# Mutating a minibinder against a DUF2703 domain-containing protein

The target was a DUF2703 domain-containing protein from a Deltaproteobacteria bacterium.

Target sequence: MRKILVEYLRLEKEGNTCSRCASSEDVVKRVVREFSEENPGVEIELKEIPLDEKRIGESNTLRINGKDIKEILKTGEEIKTLCVSGCDMIGGTMYCNSFVYKGKVVDSLPEEMLREALRLVIDKA

Starting binder: SMTFEEVKRELEKVAEEFRPKFAEVGVDMEIKVDLVKDEHGEDMFEVNVILEKGGKRVRYQQKLKDGRRTIRFVIDLLRQQLEEYQ

A model of the two together, with the target as the first chain:
Amino acid sequence: MRKILVEYLRLEKEGNTCSRCASSEDVVKRVVREFSEENPGVEIELKEIPLDEKRIGESNTLRINGKDIKEILKTGEEIKTLCVSGCDMIGGTMYCNSFVYKGKVVDSLPEEMLREALRLVIDKA
Amino acid sequence: SMTFEEVKRELEKVAEEFRPKFAEVGVDMEIKVDLVKDEHGEDMFEVNVILEKGGKRVRYQQKLKDGRRTIRFVIDLLRQQLEEYQ
């Protein structure tokens, strides 16, 4: 049985998160479930990690076995964009992590990006 | 409305003002602006502010149609980030 830890980090305030993080989290939950069903020799533990305002810079971060998805896919660059819904939550300016996938900057985690990263982690063994 | 050349020139002035301030706190600062198209083929300013300290690099990206708002975005971002590094 192969064990994989997936961690998704997002700002949480009063039980809410920003819209991009909510969208990313939905993708993570669905993909983890589906990937486990498609790969019977693999067990995935999903940890959804709430962040407070002092850790805003880590919001919308995805790690697999402790390694950030952008390191796994070798995109390498940390990109932040203005997070309007996050600004409304904290009453201030908030820049959230974005993802780079197939040469495009996207705010929410693409399903294909996560599936590719999980496949790479499995194949590495 | 501002042309791309006018926006680029103003952002160069902003870079000249802020680069020494970031250098004092060990941060390399760079501003890049490009003219790109939206989904409907209309022009937009794509601005990137790149900050690097100790091998850790972050890029702040925004796309805006208005040149003055683009310049304002950069100035506000740089002021906020400079305070965080100080």
């Amino acid at each position: 049985m192969r064990k994989i830890l997936v961690e998704y980090l997002r700002l949480e305030k009063e039980g809410n998160t920003c819209s991009r993080c909510a969208s990313s989290e939905d993708v993570v939950k669905r993909v983890v479930r589906e990937f486990s069903e498609e790969n019977p020799g693999v067990e995935i533990e999903l940890k959804e990690i709430p962040l407070d305002e002092k850790r805003i810079g880590e919001s919308n971060t995805l790690r697999i076995n402790g390694k950030d998805i952008k390191e796994i896919l070798k995109t390498g660059e940390e990109i932040k964009t203005l997070c309007v819904s996050g600004c409304d939550m904290i009453g201030g300016t908030m820049y959230c992590n974005s993802f780079v996938y197939k040469g495009k900057v996207v705010d929410s985690l693409p399903e294909e990006m996560l599936r590719e990263a999980l496949r790479l982690v499995i194949d590495k063994a | 409305s501002m042309t791309f050349e006018e926006v680029k020139r103003e952002l160069e002035k902003v870079a000249e003002e802020f680069r020494p301030k970031f250098a004092e706190v060990g941060v390399d600062m760079e501003i890049k602006v490009d003219l790109v198209k939206d989904e409907h083929g209309e022009d937009m300013f794509e601005v990137n502010v790149i900050l690097e300290k100790g091998g850790k690099r972050v890029r702040y990206q925004q796309k805006l149609k208005d040149g003055r708002r683009t310049i304002r975005f950069v100035i506000d971002l740089l002021r906020q980030q400079l305070e965080e590094y100080q």

All structures and binding effects here were computed, and none were measured.

## Step 1: L77Y

The binder's Leu77, on helix 2, packed against the target's Tyr95. The L77Y variant showed better predicted binding and became the parent. Tyr77 kept that packing and added a hydrogen bond from its backbone to Tyr95, while the binder's Phe73 reached target Leu82 and its Gln80 reached Tyr95. The gain may have come from the helix settling differently rather than from the new ring itself.

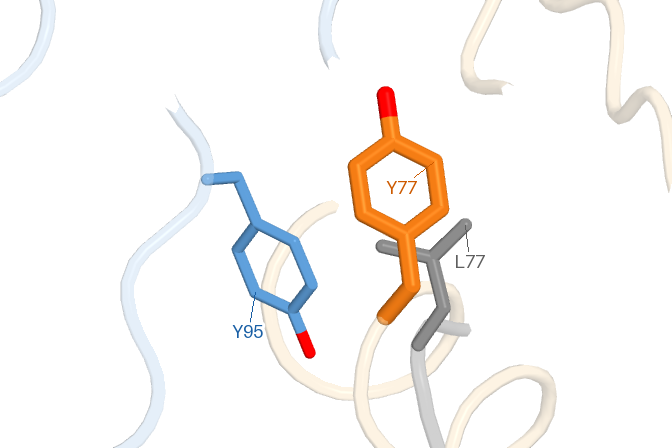
L77Y beside target Tyr95, with the old side chain gray, the new one orange and target residues blue. The close-ups each come from a single predicted structure, whose polar contacts are dashed; the text counts only contacts that most of the models share.

## Step 2: Q61K+F73L

On binder strand 3, Gln61 paired its backbone with target Lys80, while Phe73 on helix 2 rested on target Leu82 and Thr93. In this binder, Q61K+F73L reduced predicted binding, so the parent stayed. Lys61 kept the pairing, but Leu73 traded the ring's packing for a backbone hydrogen bond to Tyr95. That lost packing was a plausible cause, though either mutation could have contributed.

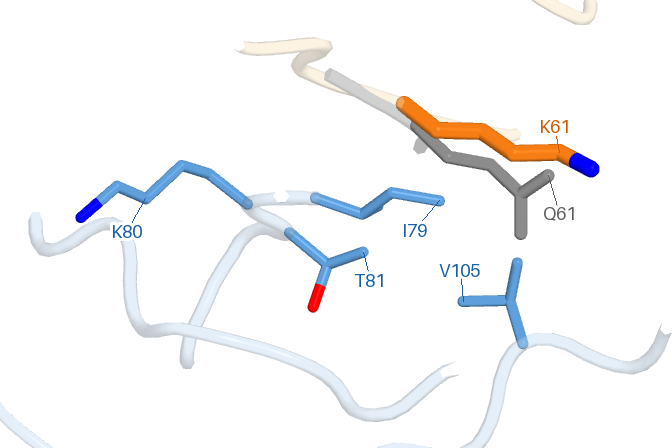
Q61K with target Ile79, Lys80, Thr81 and Val105.

## Step 3: F73V

Here only the binder's Phe73, the ring against target Leu82 and Thr93, was changed. With F73V introduced, binding was expected to weaken, and the mutation was dropped. No reliable bound structure emerged. Valine was probably too short to cover the same surface, and its branching also suits helices poorly.

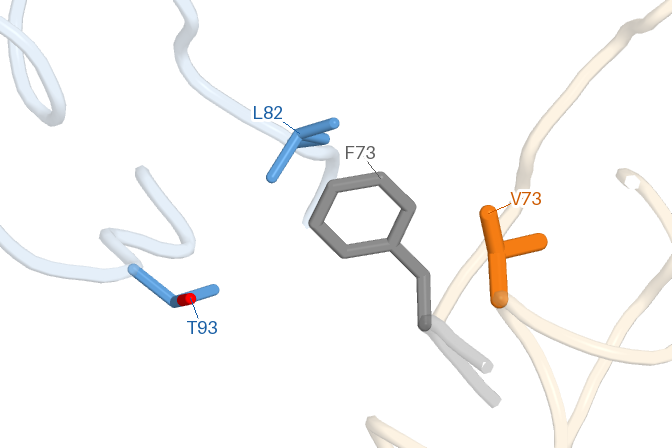
F73V with target Leu82 and Thr93.

## Step 4: R59Y+Y60R

Arg59 on binder strand 3 formed a salt bridge with target Glu77, leaned on Ile79 and made backbone hydrogen bonds with Glu78 and Lys80. Its neighbor Tyr60 lay against target Lys80, Thr81 and Tyr95. Modeling suggested that, upon R59Y+Y60R, the binder lost a great deal of affinity, and the pair was discarded. The variant could not be placed with confidence. Removing an aromatic contact and putting a positive charge near Lys80 may have hurt, but the two mutations could not be judged separately.

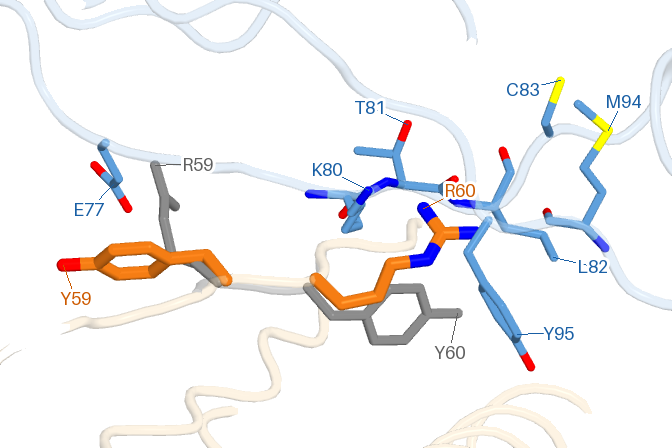
R59Y+Y60R laid onto the parent's pose, with target residues including Glu77, Lys80, Leu82 and Tyr95.

## Step 5: R59H+Q80L

The binder's Arg59 was salt-bridged to target Glu77, and its Gln80, on helix 2, touched Tyr95. Against the target, R59H+Q80L made for a worse binder in the prediction and was not kept. His59 retained the backbone pairing and the Ile79 contact but offered Glu77 only a hydrogen bond. Leu80 still touched Tyr95, while binder Val58 came off Glu78. No single change clearly accounted for the drop.

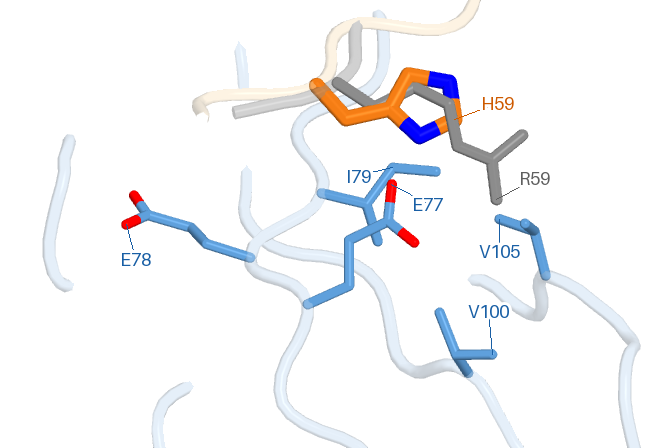
R59H with target Glu77, Glu78, Ile79, Val100 and Val105.

## Step 6: F73H

The binder's Phe73 still sat on target Leu82 and Thr93. The F73H variant showed stronger computed binding and took over as the parent. His73 kept that packing, reached Cys87 and hydrogen-bonded to Thr93. Binder Gln61 also extended the backbone pairing to Leu82, although Arg57 lost its salt bridge to target Glu77 and Tyr77 lost its backbone bond to Tyr95. A compact ring with polar nitrogens seemed well suited to a patch where a threonine hydroxyl bordered hydrophobic side chains.

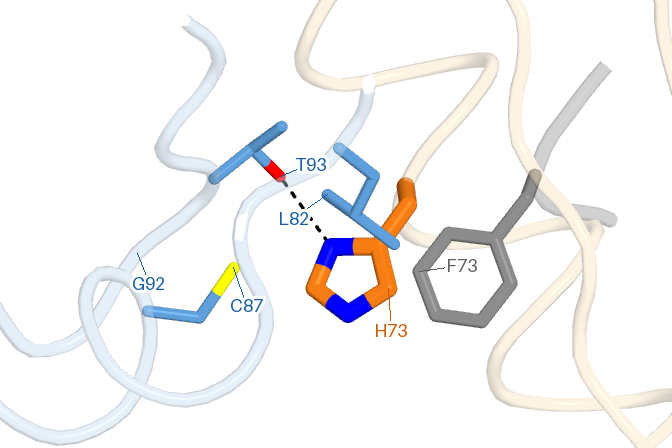
F73H with target Leu82, Cys87, Gly92 and Thr93.

## Step 7: Q61I

The binder's Gln61 now engaged target Lys80 and Leu82 through backbone hydrogen bonds alone. In this binder, Q61I boosted predicted binding and was carried forward. Ile61 preserved the pairing and added side-chain packing on target Ile79. Isoleucine favors strands, so it probably steadied the paired segment as well as covering a hydrophobic neighbor.

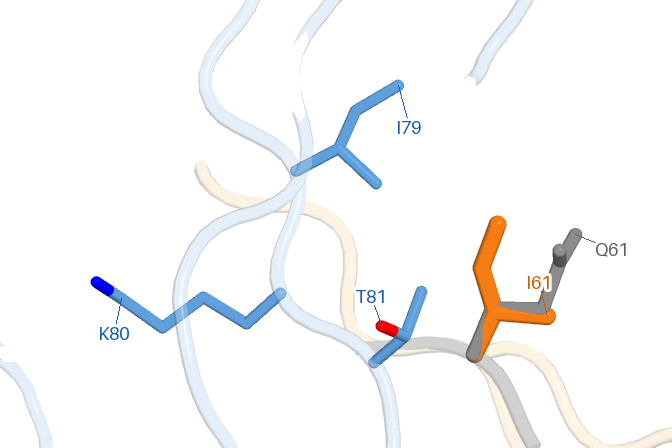
Q61I with target Ile79, Lys80 and Thr81.

## Step 8: H73Y

The binder's His73 touched target Leu82, Cys87 and Thr93, with a hydrogen bond to the threonine. With H73Y introduced, binding was predicted to weaken, so histidine stayed. Tyr73 still packed on Leu82 and Thr93, but the hydrogen bond and the Cys87 contact were gone. Binder Ile61 and Gln62 also lost their hold on Leu82. The longer ring likely put its polar group in the wrong place and nudged the strand away.

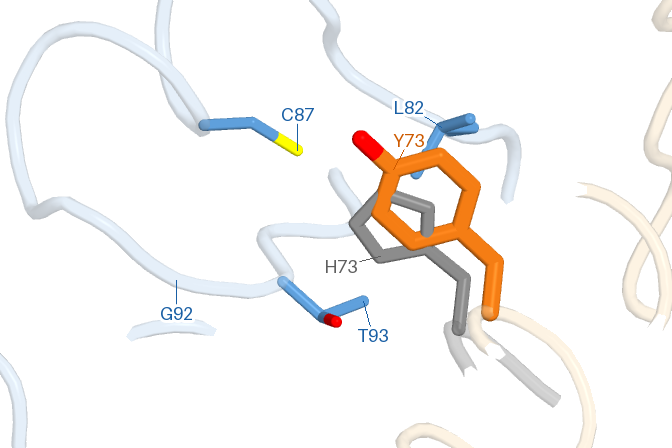
H73Y with target Leu82, Cys87, Gly92 and Thr93.

## Step 9: Q62F+Q81M

Gln62 on binder strand 3 packed against target Leu82, and Gln81 on helix 2 hydrogen-bonded to Tyr95. Modeling suggested that, upon Q62F+Q81M, the binder lost much of its affinity, and the parent was retained. There was no trustworthy complex to inspect. A bulky ring might have crowded Leu82, and methionine is a poor hydrogen-bonding substitute for glutamine, but neither explanation was isolated.

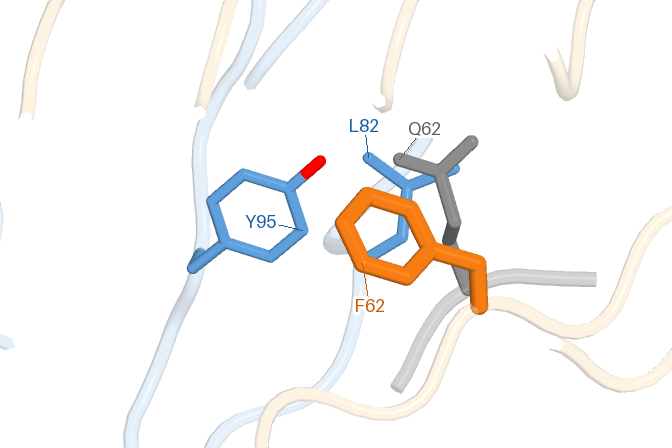
Q62F with target Leu82 and Tyr95.

## Step 10: Y60F

The binder's Tyr60 rested on target Lys80, Leu82 and Tyr95. Against the target, Y60F made for a poorer predicted binder and was set aside. Phe60 kept all that packing and also touched Thr81, so the contacts did not explain the result. Only the hydroxyl had been removed, suggesting that it mattered in some less obvious way.

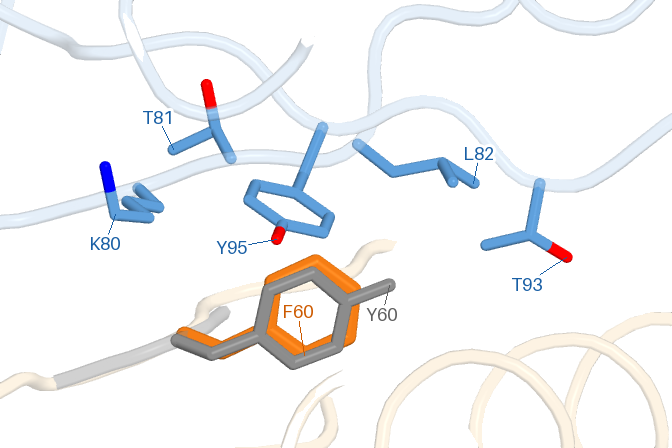
Y60F with target Lys80, Thr81, Leu82, Thr93 and Tyr95.

## Step 11: R59K

The binder's Arg59 had its salt bridge to target Glu77 and its backbone bonds to Glu78 and Lys80. The R59K variant showed essentially unchanged predicted binding and did not replace the parent. Lys59 kept the backbone pairing but made no salt bridge, which suggested that this charge pair contributed little.

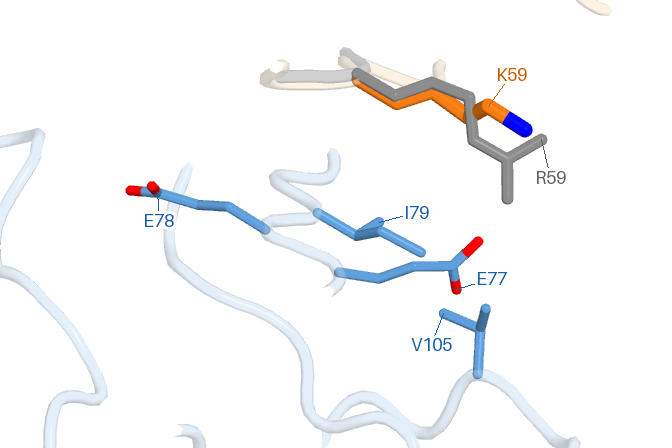
R59K with target Glu77, Glu78, Ile79 and Val105.

## Step 12: L64A

Leu64, farther along binder strand 3, packed against target Leu82. In this binder, L64A sharply reduced computed binding, so leucine was kept. Ala64 made no lasting contact with the target, and binder Tyr60, Ile61 and Gln62 all lost their interactions with Leu82. New backbone hydrogen bonds from His73 and Tyr77 to target Tyr95 did not compensate. Leu64 appeared to anchor this end of the strand.

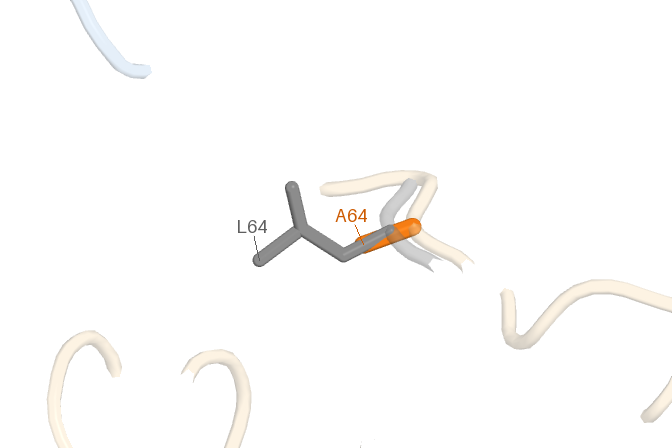
L64A with the old binder laid onto the new pose, where no target residue was close enough to draw.

## Step 13: I61P

The binder's Ile61 packed on target Ile79 and paired its backbone with Lys80 and Leu82. With I61P introduced, binding was expected to weaken severely, and the mutation was rejected. The modeled placement was unreliable. Proline has no backbone NH to donate and fits poorly within a strand, so it most likely broke the pairing.

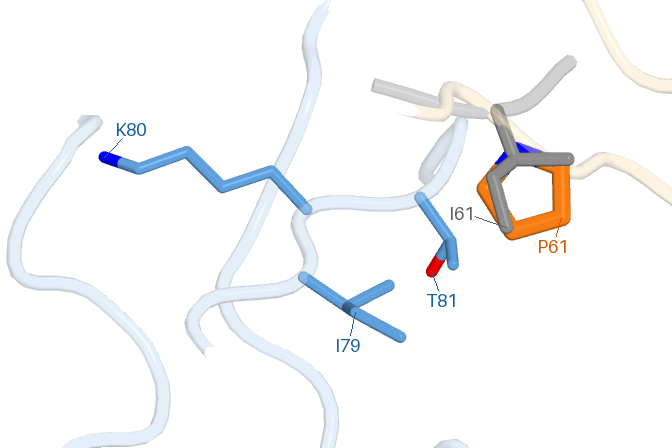
I61P with target Ile79, Lys80 and Thr81.

## Step 14: R57E

By now Arg57 on binder strand 3 only grazed target Glu77 and Glu78. Modeling suggested that, upon R57E, the binder retained its affinity, and the parent stayed as it was. Glu57 just brushed Glu78, while binder Arg59 lost its salt bridge to Glu77. Tolerance of a charge reversal here again implied that this acidic edge mattered little.

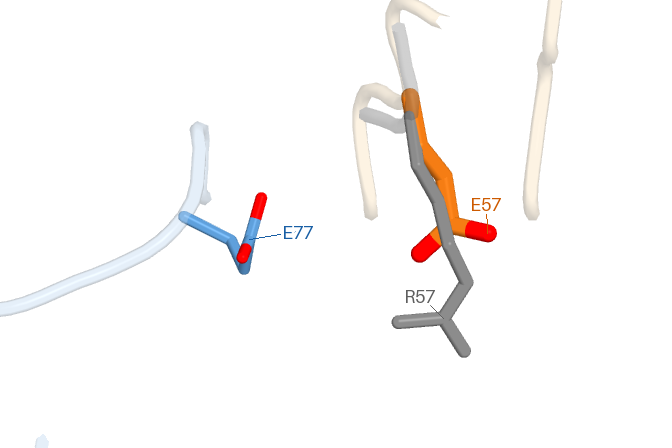
R57E beside target Glu77.

## Step 15: Y60E

The ring of binder Tyr60 lay across target Lys80, Leu82 and Tyr95. Against the target, Y60E made for a far worse binder in the prediction and was discarded. No dependable bound arrangement was found. Glutamate might have seemed a partner for Lys80, but it probably could not replace the ring's broad packing, and burying a charge near Leu82 would have been costly.

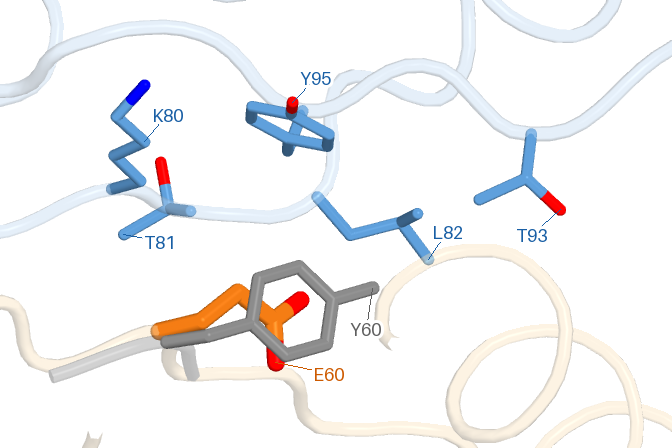
Y60E with target Lys80, Thr81, Leu82, Thr93 and Tyr95.

## Step 16: D28E+Y77G

Asp28 on binder strand 1 had no persistent target contact, while Tyr77 on helix 2 packed against Tyr95. The D28E+Y77G variant showed better predicted binding and became the parent. Glu28 stayed out of the interface, and Gly77 only skimmed target Thr93 and Tyr95. Binder Gln62 gained a hydrogen bond to Tyr95 as Gln81 lost its own. Ile61 picked up Thr81, while Val58 left Lys80 and Tyr60 left Leu82. Removing the ring may have let Tyr95 settle toward the binder's strand, but neither mutation was tried alone.

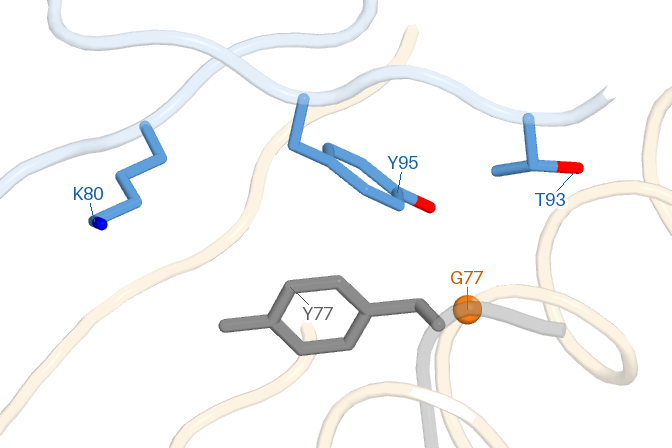
Y77G with target Lys80, Thr93 and Tyr95.

## Step 17: Q62E+R69N

The binder's Gln62 packed on target Leu82 and hydrogen-bonded to Tyr95, while Arg69 on helix 2 lightly touched Val84 and Asp88. In this binder, Q62E+R69N did not appreciably alter predicted binding and was not adopted. Glu62, similar in shape to glutamine, preserved the packing and the hydrogen bond. Asn69 had no stable contact, but there had apparently been little to lose there.

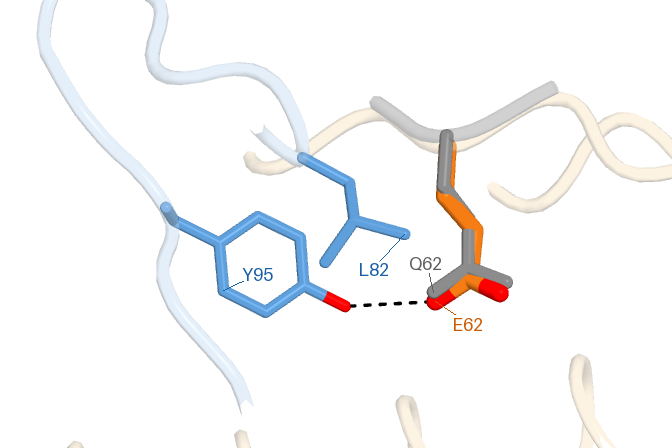
Q62E with target Leu82 and Tyr95.

## The final design

The best design was the parent from step 16, carrying D28E+Q61I+F73H+L77G relative to the start. Its predicted binding was far better than the starting binder's, and its interface was modeled with confidence.

Final binder: SMTFEEVKRELEKVAEEFRPKFAEVGVEMEIKVDLVKDEHGEDMFEVNVILEKGGKRVRYIQKLKDGRRTIRHVIDGLRQQLEEYQ

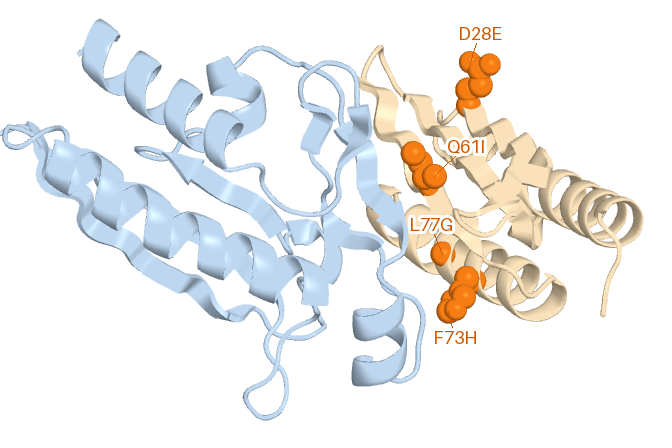
The final complex, with the target pale blue, the binder pale orange and side chains that differ from the start as orange spheres.

## What this target wanted from a binder

The predictions favored a binder strand paired along the target's Glu78 to Leu82, held by the backbones of binder residues 59 and 61. On that strand they favored tyrosine at 60 against Lys80 and Tyr95, a hydrophobic strand former such as isoleucine at 61 against Ile79, and leucine at 64 against Leu82. Glutamine or glutamate at 62 could both pack on Leu82 and hydrogen-bond to Tyr95.

On binder helix 2, the preferred residue at 73 was histidine, which combined packing on Leu82 and Cys87 with a hydrogen bond to Thr93. Binder Asp76 and Gln80 also hydrogen-bonded to Thr93 in the final model. Position 77 did not need a large side chain, and the charges at 57 and 69 and the salt bridge from 59 looked dispensable.

The predictions argued most strongly against proline at 61, glutamate at 60 and alanine at 64, along with the pairs R59Y+Y60R and Q62F+Q81M. Phenylalanine at 60 and valine or tyrosine at 73 were also disfavored.